The binder covered a stretch of β-strands on an outer membrane β-barrel protein from Aquabacterium. That surface was mostly valines, glycines, alanines and aromatic rings, with charged and polar side chains along one side.

Target sequence: MMSVASAQLYLGGGMGQARLKLDCSDVVLCDKTDTGGKGYVGYQITPVLALEGTYFNFGKATRKGPGGSASLKSTAIGVGVAGRAEVYKRVTVVGRPGLVTVEAKGAVNAATLVGTSNSSTPQVYFGAAAEVALVKNVKGFAVAHFSKTELDGESGSVRLVTVGLQYGF

The starting design, an 80-residue minibinder: SRKELKRVLYRIVRALRRLFSFYLSIMRRILRRLLRRVEGKNPELARIIRRLLDNVDWIEDEFEEFMEELEERIEAIEEN

Backbone model:
């Protein structure tokens, strides 16, 4: 039975910190963090080039104001390319450019106003990672992903730093 | 050794910057070519492509900020 095709597939995921950064001149709390994560599948085309499909959970940013709160939750799904270069024994760096659709959900809960809103917008992403080969078919990684989210004409930057594992079939 | 660890970490940072520069250059080139092809023909698509180009510029700023933070932490690793 051929197993060459299974060696080209890989699956990975991790958890970490998501940071939402807004234009500070317009908000009371402009820089928030929360727990986030990613899950992805990849198909290795060459030793250095792969295609990937990725799900991102950018977490929930909550702003505090007099008499209430506002929040923004963001997730994304996208496709991209992973380029790999080995830089040291068992250590590889990975660049991940791609495109996502970012879904954002906002909520306001204040004494005089309660409301929700949502959006789905196309954005680019880029991930920068280091991978370490742990055992056969298993790599550990740390990655920083950068993208944007938008809601109601307001936009913010999202940074997701995760650690996790990758399994190659 | 702490000296070897710092050396490996700096090698990772340098490689990440090279990959970043290369991929963002390619993304810009492709997006600009697509924009020239659709500008005047499909205003909705042209607007989306311009927004994606703005995203690339923004991502470049955030990446450089992150890499600077990493370099400060690497430099702070004690070698004794």
């Amino acid at each position: 039975m051929m197993s060459v095709a299974s060696a080209q597939l890989y699956l990975g995921g991790g958890m970490g910190q998501a940071r939402l950064k807004l234009d500070c001149s317009d908000v009371v709390l402009c820089d928030k963090t929360d727990t986030g994560g990613k899950g992805y599948v990849g198909y290795q085309i060459t030793p250095v080039l792969a295609l990937e499909g990725t799900y991102f959970n950018f977490g929930k940013a909550t702003r505090k104001g007099p008499g209430g709160s506002a929040s923004l939750k963001s997730t994304a799904i996208g496709v991209g390319v992973a380029g790999r270069a080995e830089v040291y024994k068992r250590v590889t760096v990975v660049g991940r450019p791609g495109l996502v659709t970012v879904e954002a959900k906002g909520a306001v809960n204040a004494a005089t106003l309660v409301g929700t809103s949502n959006s789905s917008t196309p954005q680019v992403y880029f991930g920068a990672a280091a991978e370490v080969a742990l055992v056969k078919n298993v790599k550990g990684f740390a990655v920083a992903h950068f993208s944007k989210t938008e809601l109601d004409g307001e936009s913010g930057s999202v940074r997701l730093v995760t650690v996790g594992l990758q399994y190659g079939f | 050794s702490r000296k070897e660890l710092k050396r490996v970490l700096y090698r990772i940072v340098r490689a990440l910057r090279r990959l970043f520069s290369f991929y963002l250059s390619i993304m810009r080139r492709i997006l600009r070519r697509l924009l020239r092809r659709v500008e005047g023909k499909n205003p909705e698509l042209a607007r989306i492509i311009r927004r994606l180009l703005d995203n690339v510029d923004w991502i470049e700023d955030e990446f450089e900020e992150f890499m600077e933070e990493l370099e400060e932490r690497i430099e702070a690793i004690e070698e004794n």

Helix 1 of the binder lay over the nonpolar part, while helix 2 covered the target's V124 and F146 and reached its charged residues. All structures and binding outcomes here were computed, with no experimental affinity data behind them. Each round mutated the working design, meaning the best one so far, and was compared with it.

Round 1 paired R11Q with I59V. The binder's R11 had touched the target's V87 and hydrogen-bonded to its backbone, while I59 sat against V124, Y125 and F146. In this binder, the pair reduced predicted binding. Q11 moved to the target's Y88, losing the hydrogen bond, and V59 reached only F146. Both side chains were shorter, and either loss of reach could have been responsible.

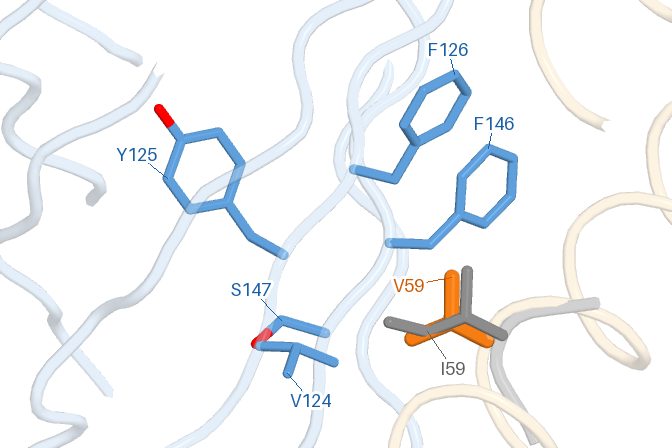
I59V beside target V124, Y125 and F146, with the old side chain gray, the new one orange and the target's residues blue. Only one of the repeated predictions is pictured each time, with dashes for its possible hydrogen bonds; the discussion ignores those that don't recur across predictions.

Round 2 tried M27F and E62N. M27 had rested on the target's P97 and V124, and E62 had made a salt bridge to K21 while touching F146 and S157. The prediction had the binder holding on far less tightly. F27 traded P97 for L99, N62 kept only F146, and the binder's Y23 came off F126. The rigid ring may have disturbed helix 1, but its effect could not be separated from that of N62.

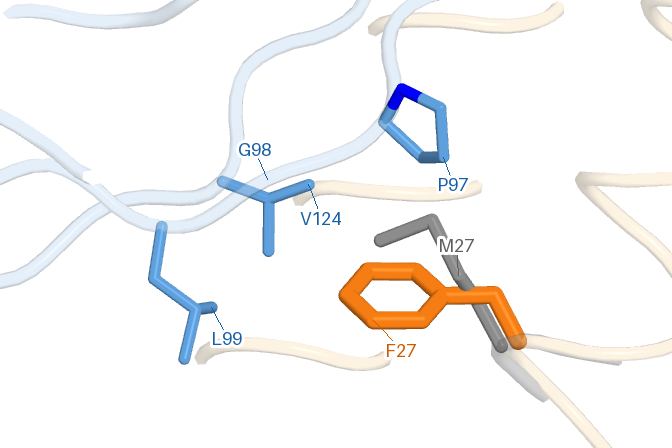
M27F with target P97, L99 and V124.

Round 3 was F66I, at a ring that had lain across the target's A144, F146, R159 and V161. With isoleucine in place, predicted binding was much weaker than for the working design. The variant had no reliable bound arrangement. A branched side chain probably could not cover this patch as a flat ring did.

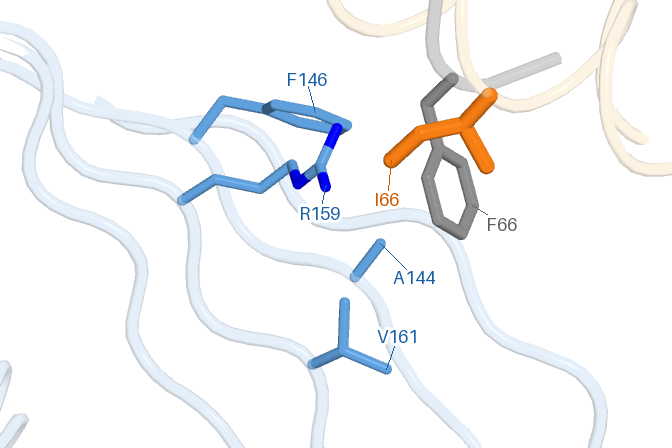
F66I against target A144, F146, R159 and V161.

Round 4 combined L16F and Y23N. L16 had touched the target's V93 and A128, and Y23 had spanned G83, G95, P97 and F126. Once both were made, the binder was expected to bind about as before. F16 added A129 and N23 kept P97 and F126, though the binder's R11, F63 and F66 each lost some packing. Either both positions were tolerant or the effects cancelled, and the pair was not kept.

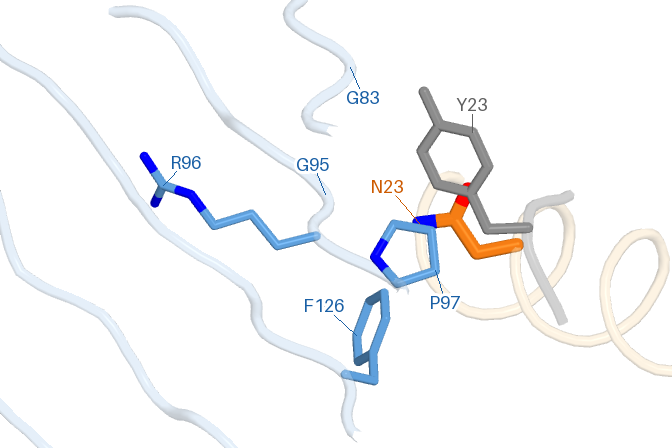
Y23N near target G83, G95, P97 and F126.

Round 5 tested N55D. The asparagine had hydrogen-bonded to the target's Q123 and touched V124 and K148. This mutation sharply reduced modelled binding. D55 gained a salt bridge to K148 but lost Q123 and V124, and the binder's R51 stopped packing against P122. Asparagine's amide can donate a hydrogen bond and aspartate's carboxylate cannot, which likely mattered more than the new charge pair.

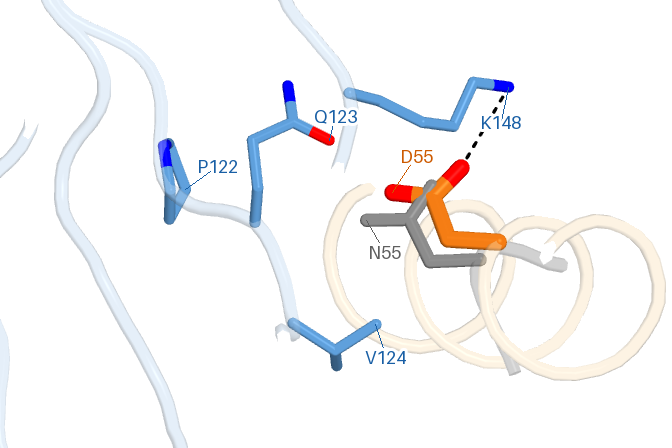
N55D among target P122, Q123, V124 and K148.

Round 6 brought I12V and E62F. I12 had nestled among the target's V91, V93 and A130, and E62 was again the partner of K21. Together they were predicted to leave the binder far less tightly bound. V12 reached only V93. F62 spread over the target's R19, F146, S157, V158 and R159 without the salt bridge, and the binder's F63 left A128. Thinner packing at 12 and a greasy ring among charges were both plausible causes.

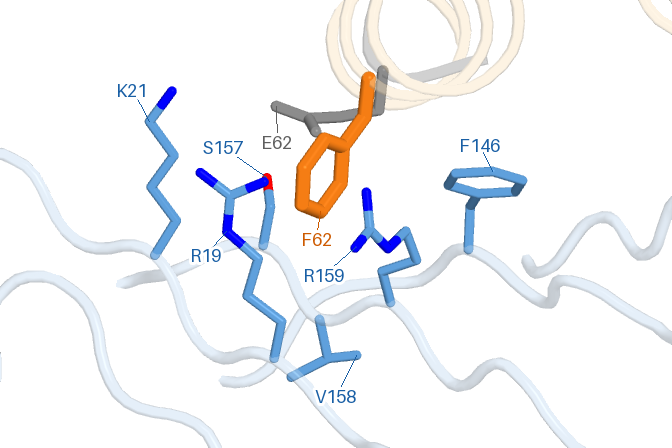
E62F with target R19, K21, F146, S157 and R159.

Round 7 made R51T and N55V. R51 had formed a salt bridge to the target's E150 and a hydrogen bond to the P122 backbone, close to where N55 bonded to Q123. With both mutations in place, computed binding was far weaker. No dependable complex emerged. Short, β-branched residues probably could not replace those polar links, and they also suit helices poorly.

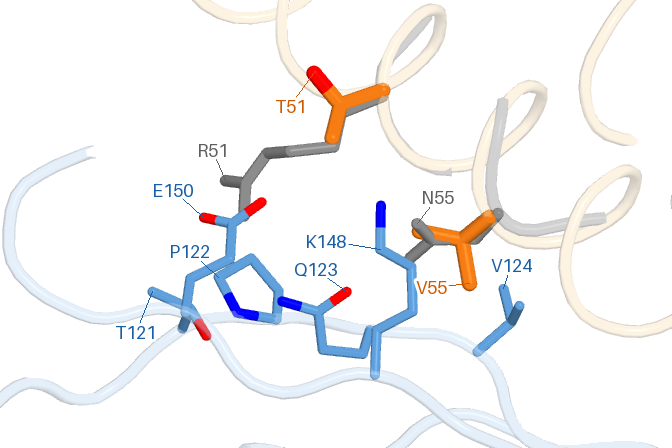
R51T and N55V laid onto the earlier design's pose, near target P122, Q123, K148 and E150.

Round 8 tried F66Y, on the ring covering the target's A144, F146, R159 and V161. As a tyrosine variant, the binder was predicted to bind more loosely. Y66 touched the same residues, so the contacts did not explain the drop. Perhaps the hydroxyl was partly buried without a partner.

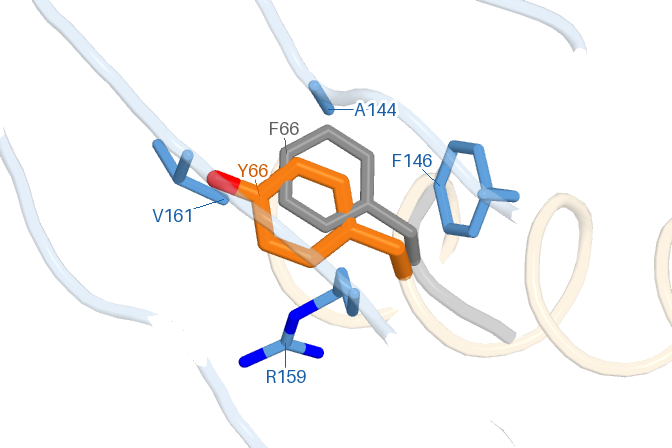
F66Y over target A144, F146, R159 and V161.

Round 9 was W58E. The tryptophan had leaned on the target's S147, K148 and S157. In this binder, the mutation boosted predicted binding. E58 gave up the serines and formed a salt bridge with K148. This polar spot probably suited a smaller, polar side chain better than a bulky indole. W58E entered the working design.

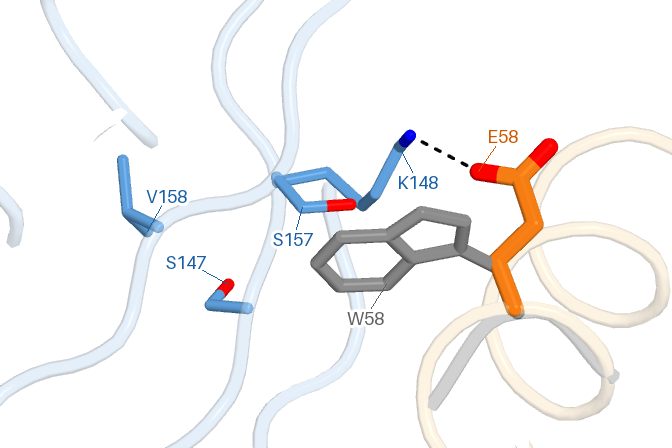
W58E beside target S147, K148 and S157.

Round 10 paired L16M with L24F. L16 had contacted the target's V93 and A128, while L24 had no consistent contact. The pair was predicted to loosen the binder's hold. M16 shifted to A128 and A129, and F24 reached F126. The binder's L19 and F20 gained contacts, but L19 lost V93, Y23 lost G83 and M27 lost P97. Helix 1 seemed to have settled into a poorer fit overall.

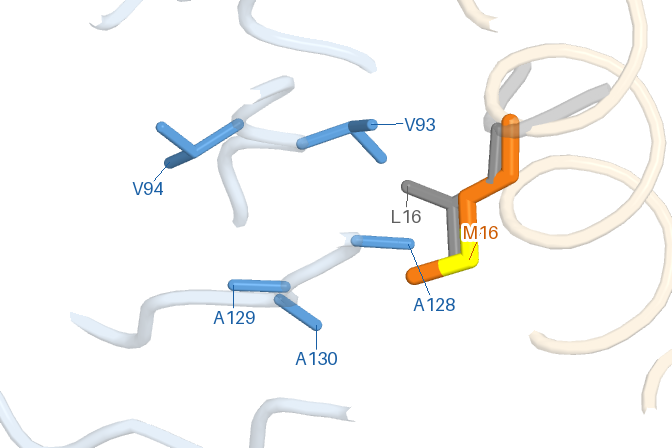
L16M with target V93, A128 and A129.

Round 11 tested A15L, where the alanine had sat on the target's V93. With leucine there, modelled binding was weaker than for the working design. L15 touched V87 instead, the binder's I12 lost V91 and A130, and L19 lost V93. The larger side chain likely propped the helix away from the strands.

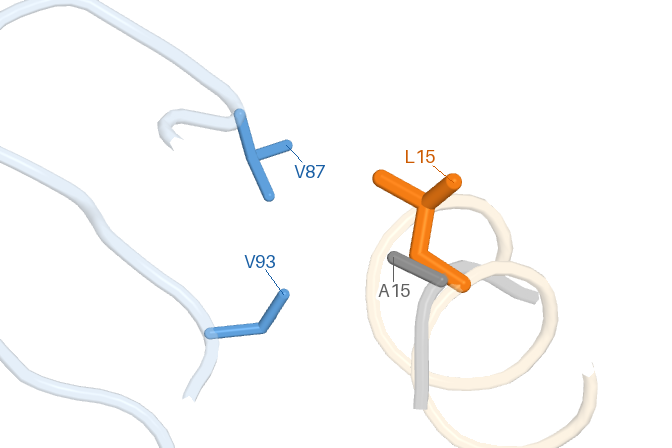
A15L next to target V87 and V93.

Round 12 combined E4K and L52A. E4 had hydrogen-bonded to the target's Y88, and L52 had covered Q123 and V124. Once these were introduced, the binder was expected to bind far more loosely. K4 found no lasting partner and A52 only grazed V124. The binder's R11 also lost its backbone hydrogen bond, and I12 and Y23 lost some packing. A gap over V124 or the missing link to Y88 could each have contributed.

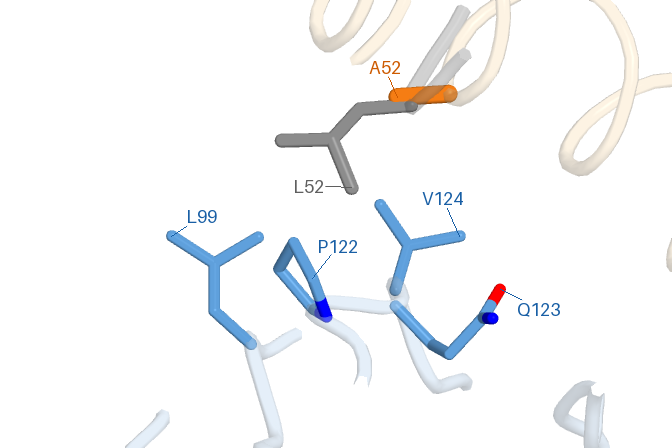
L52A near target Q123 and V124.

Round 13 made L19M and L24F. L19 had lain on the target's V93 and V94, and L24 still had no regular partner. In this binder, the combination improved computed binding. M19 moved over G95 and F24 met F126. The binder's F20 gained G127 and A128, and M27 gained F126, although Y23, M27 and F63 each gave up a contact. Since L24F had also appeared in round 10, its value seemed to depend on its neighbours, and flexible methionine may have fitted the flat glycine surface better. Both mutations were carried forward.

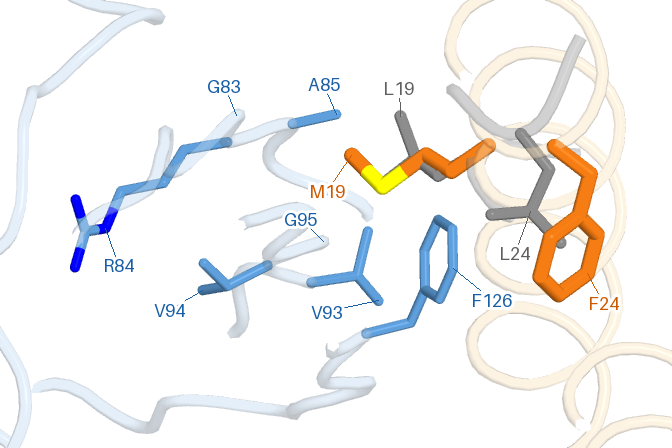
L19M and L24F with target V93, V94, G95 and F126.

Round 14 tried L16M with F20G. L16 had touched the target's V93 and A128, and F20 had stretched across G95, F126, G127 and A128. The prediction left the binder more tightly bound. M16 lay along A128, A129 and A130, while G20 hardly met F126. The binder's M19 gained V94, M27 regained P97, and F63 took up F126 as V56 and I59 left it. Removing the ring may have made room for the surrounding side chains, which would fit L16M faring differently in round 10. Both joined the working design.

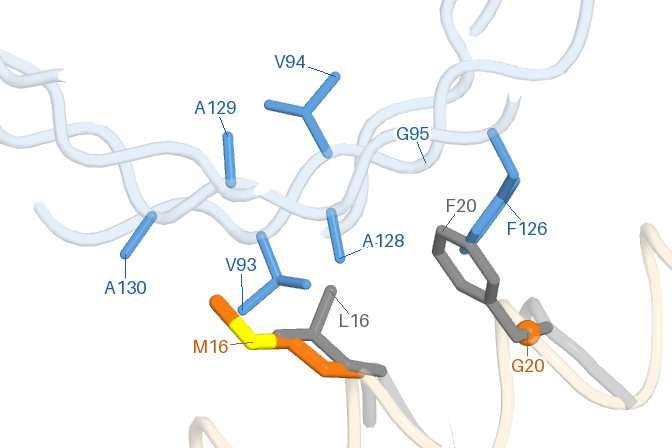
L16M and F20G with target G95, F126, A128, A129 and A130.

Round 15 was E58S, replacing the glutamate paired with the target's K148. With serine in place, predicted binding was about the same. S58 hydrogen-bonded to K148, while the binder's R51 picked up the P122 backbone and E69 paired with R159. This suggested that round 9 owed more to swapping tryptophan for something polar than to the charge itself. E58 stayed.

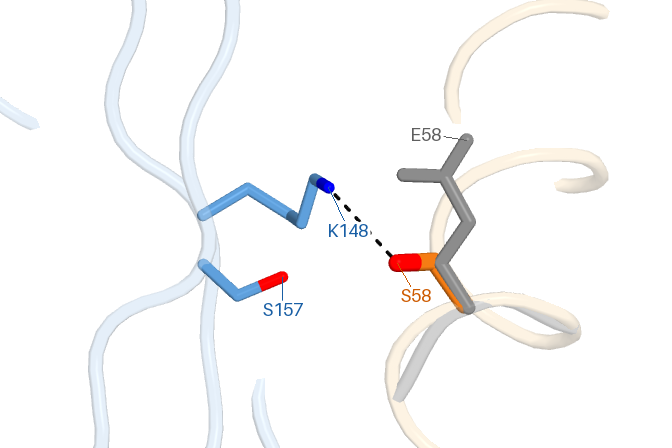
E58S beside target K148 and S157.

Round 16 tested Y23S, at a ring resting on the target's G95, P97 and F126. The serine variant was expected to bind much as before. S23 kept P97 and F126, the binder's M19 covered G95, and E69 paired with R159. As round 4 had hinted, the ring appeared dispensable, but the working design was unchanged.

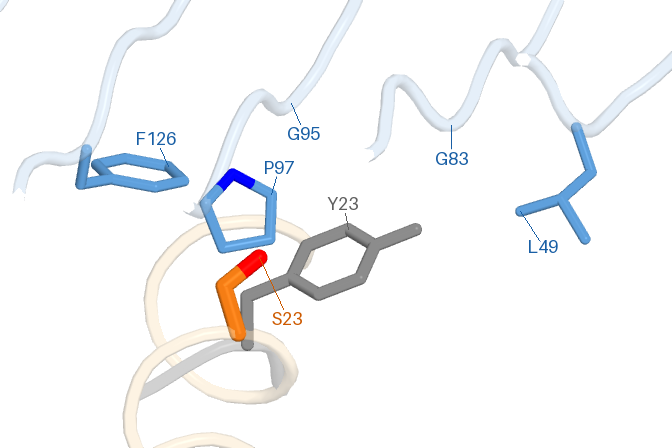
Y23S with target G95, P97 and F126.

Round 17 paired E62D with R73L. E62 had bridged to the target's K21 and touched F146 and S157, while R73 had no sustained contact. In this binder, the pair left predicted binding about level and was not kept. D62 stayed on F146 and hydrogen-bonded to S157, L73 remained off the interface, and the binder's E69 paired with R159. The salt bridge from position 62 therefore looked replaceable, so its loss alone probably did not explain rounds 2 and 6.

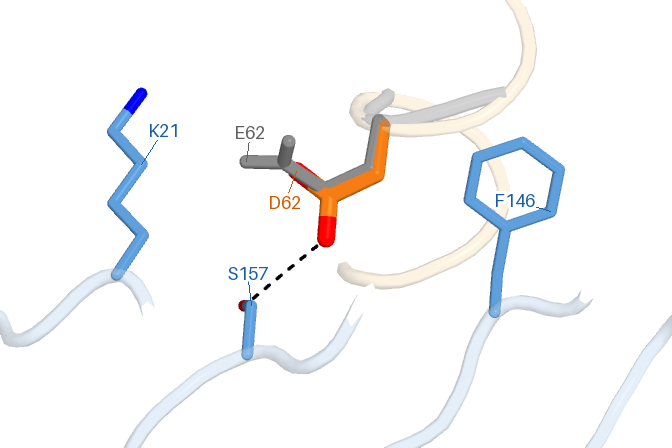
E62D near target K21, F146 and S157.

The best design was the one from round 14, carrying L16M, L19M, F20G, L24F and W58E. It was predicted to bind far better than the start, with a confidently modelled interface.

Final sequence: SRKELKRVLYRIVRAMRRMGSFYFSIMRRILRRLLRRVEGKNPELARIIRRLLDNVDEIEDEFEEFMEELEERIEAIEEN

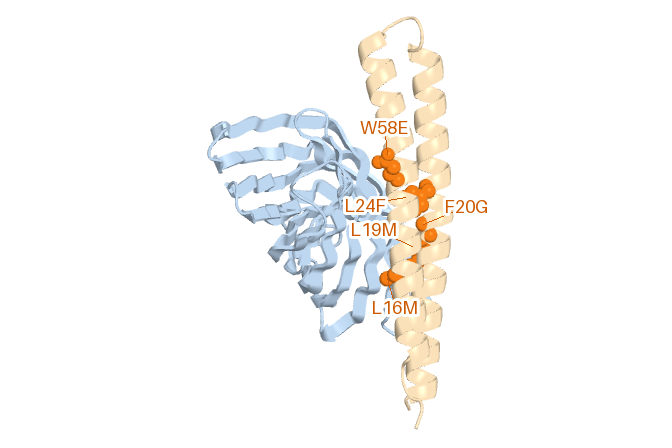
The whole final complex, with the target pale blue, the binder pale orange and the side chains that differ from the start as orange spheres.

On helix 1, the predictions favored a close, nonpolar fit to the strands. That meant a small A15 over the target's V93, methionines at 16 and 19 along the A128 to A130 and V93 to V94 stretches, and F24 on the target's F126 with glycine at 20. Those last four were supported only in combination. Position 23 accepted small polar residues, whereas extra bulk at 15 was best avoided.

On helix 2, the clearest predicted preferences were phenylalanine at 66, over the target's A144, F146 and V161, and asparagine at 55, facing Q123. Even the close substitutes tyrosine and aspartate cost predicted binding. Position 58 favored glutamate or serine over tryptophan beside the target's K148, and either acidic residue served at 62. The binder's R51 also looked worth keeping for its salt bridge to E150, as did I12, L52 and I59 for their packing, although each was only ever shortened alongside another mutation.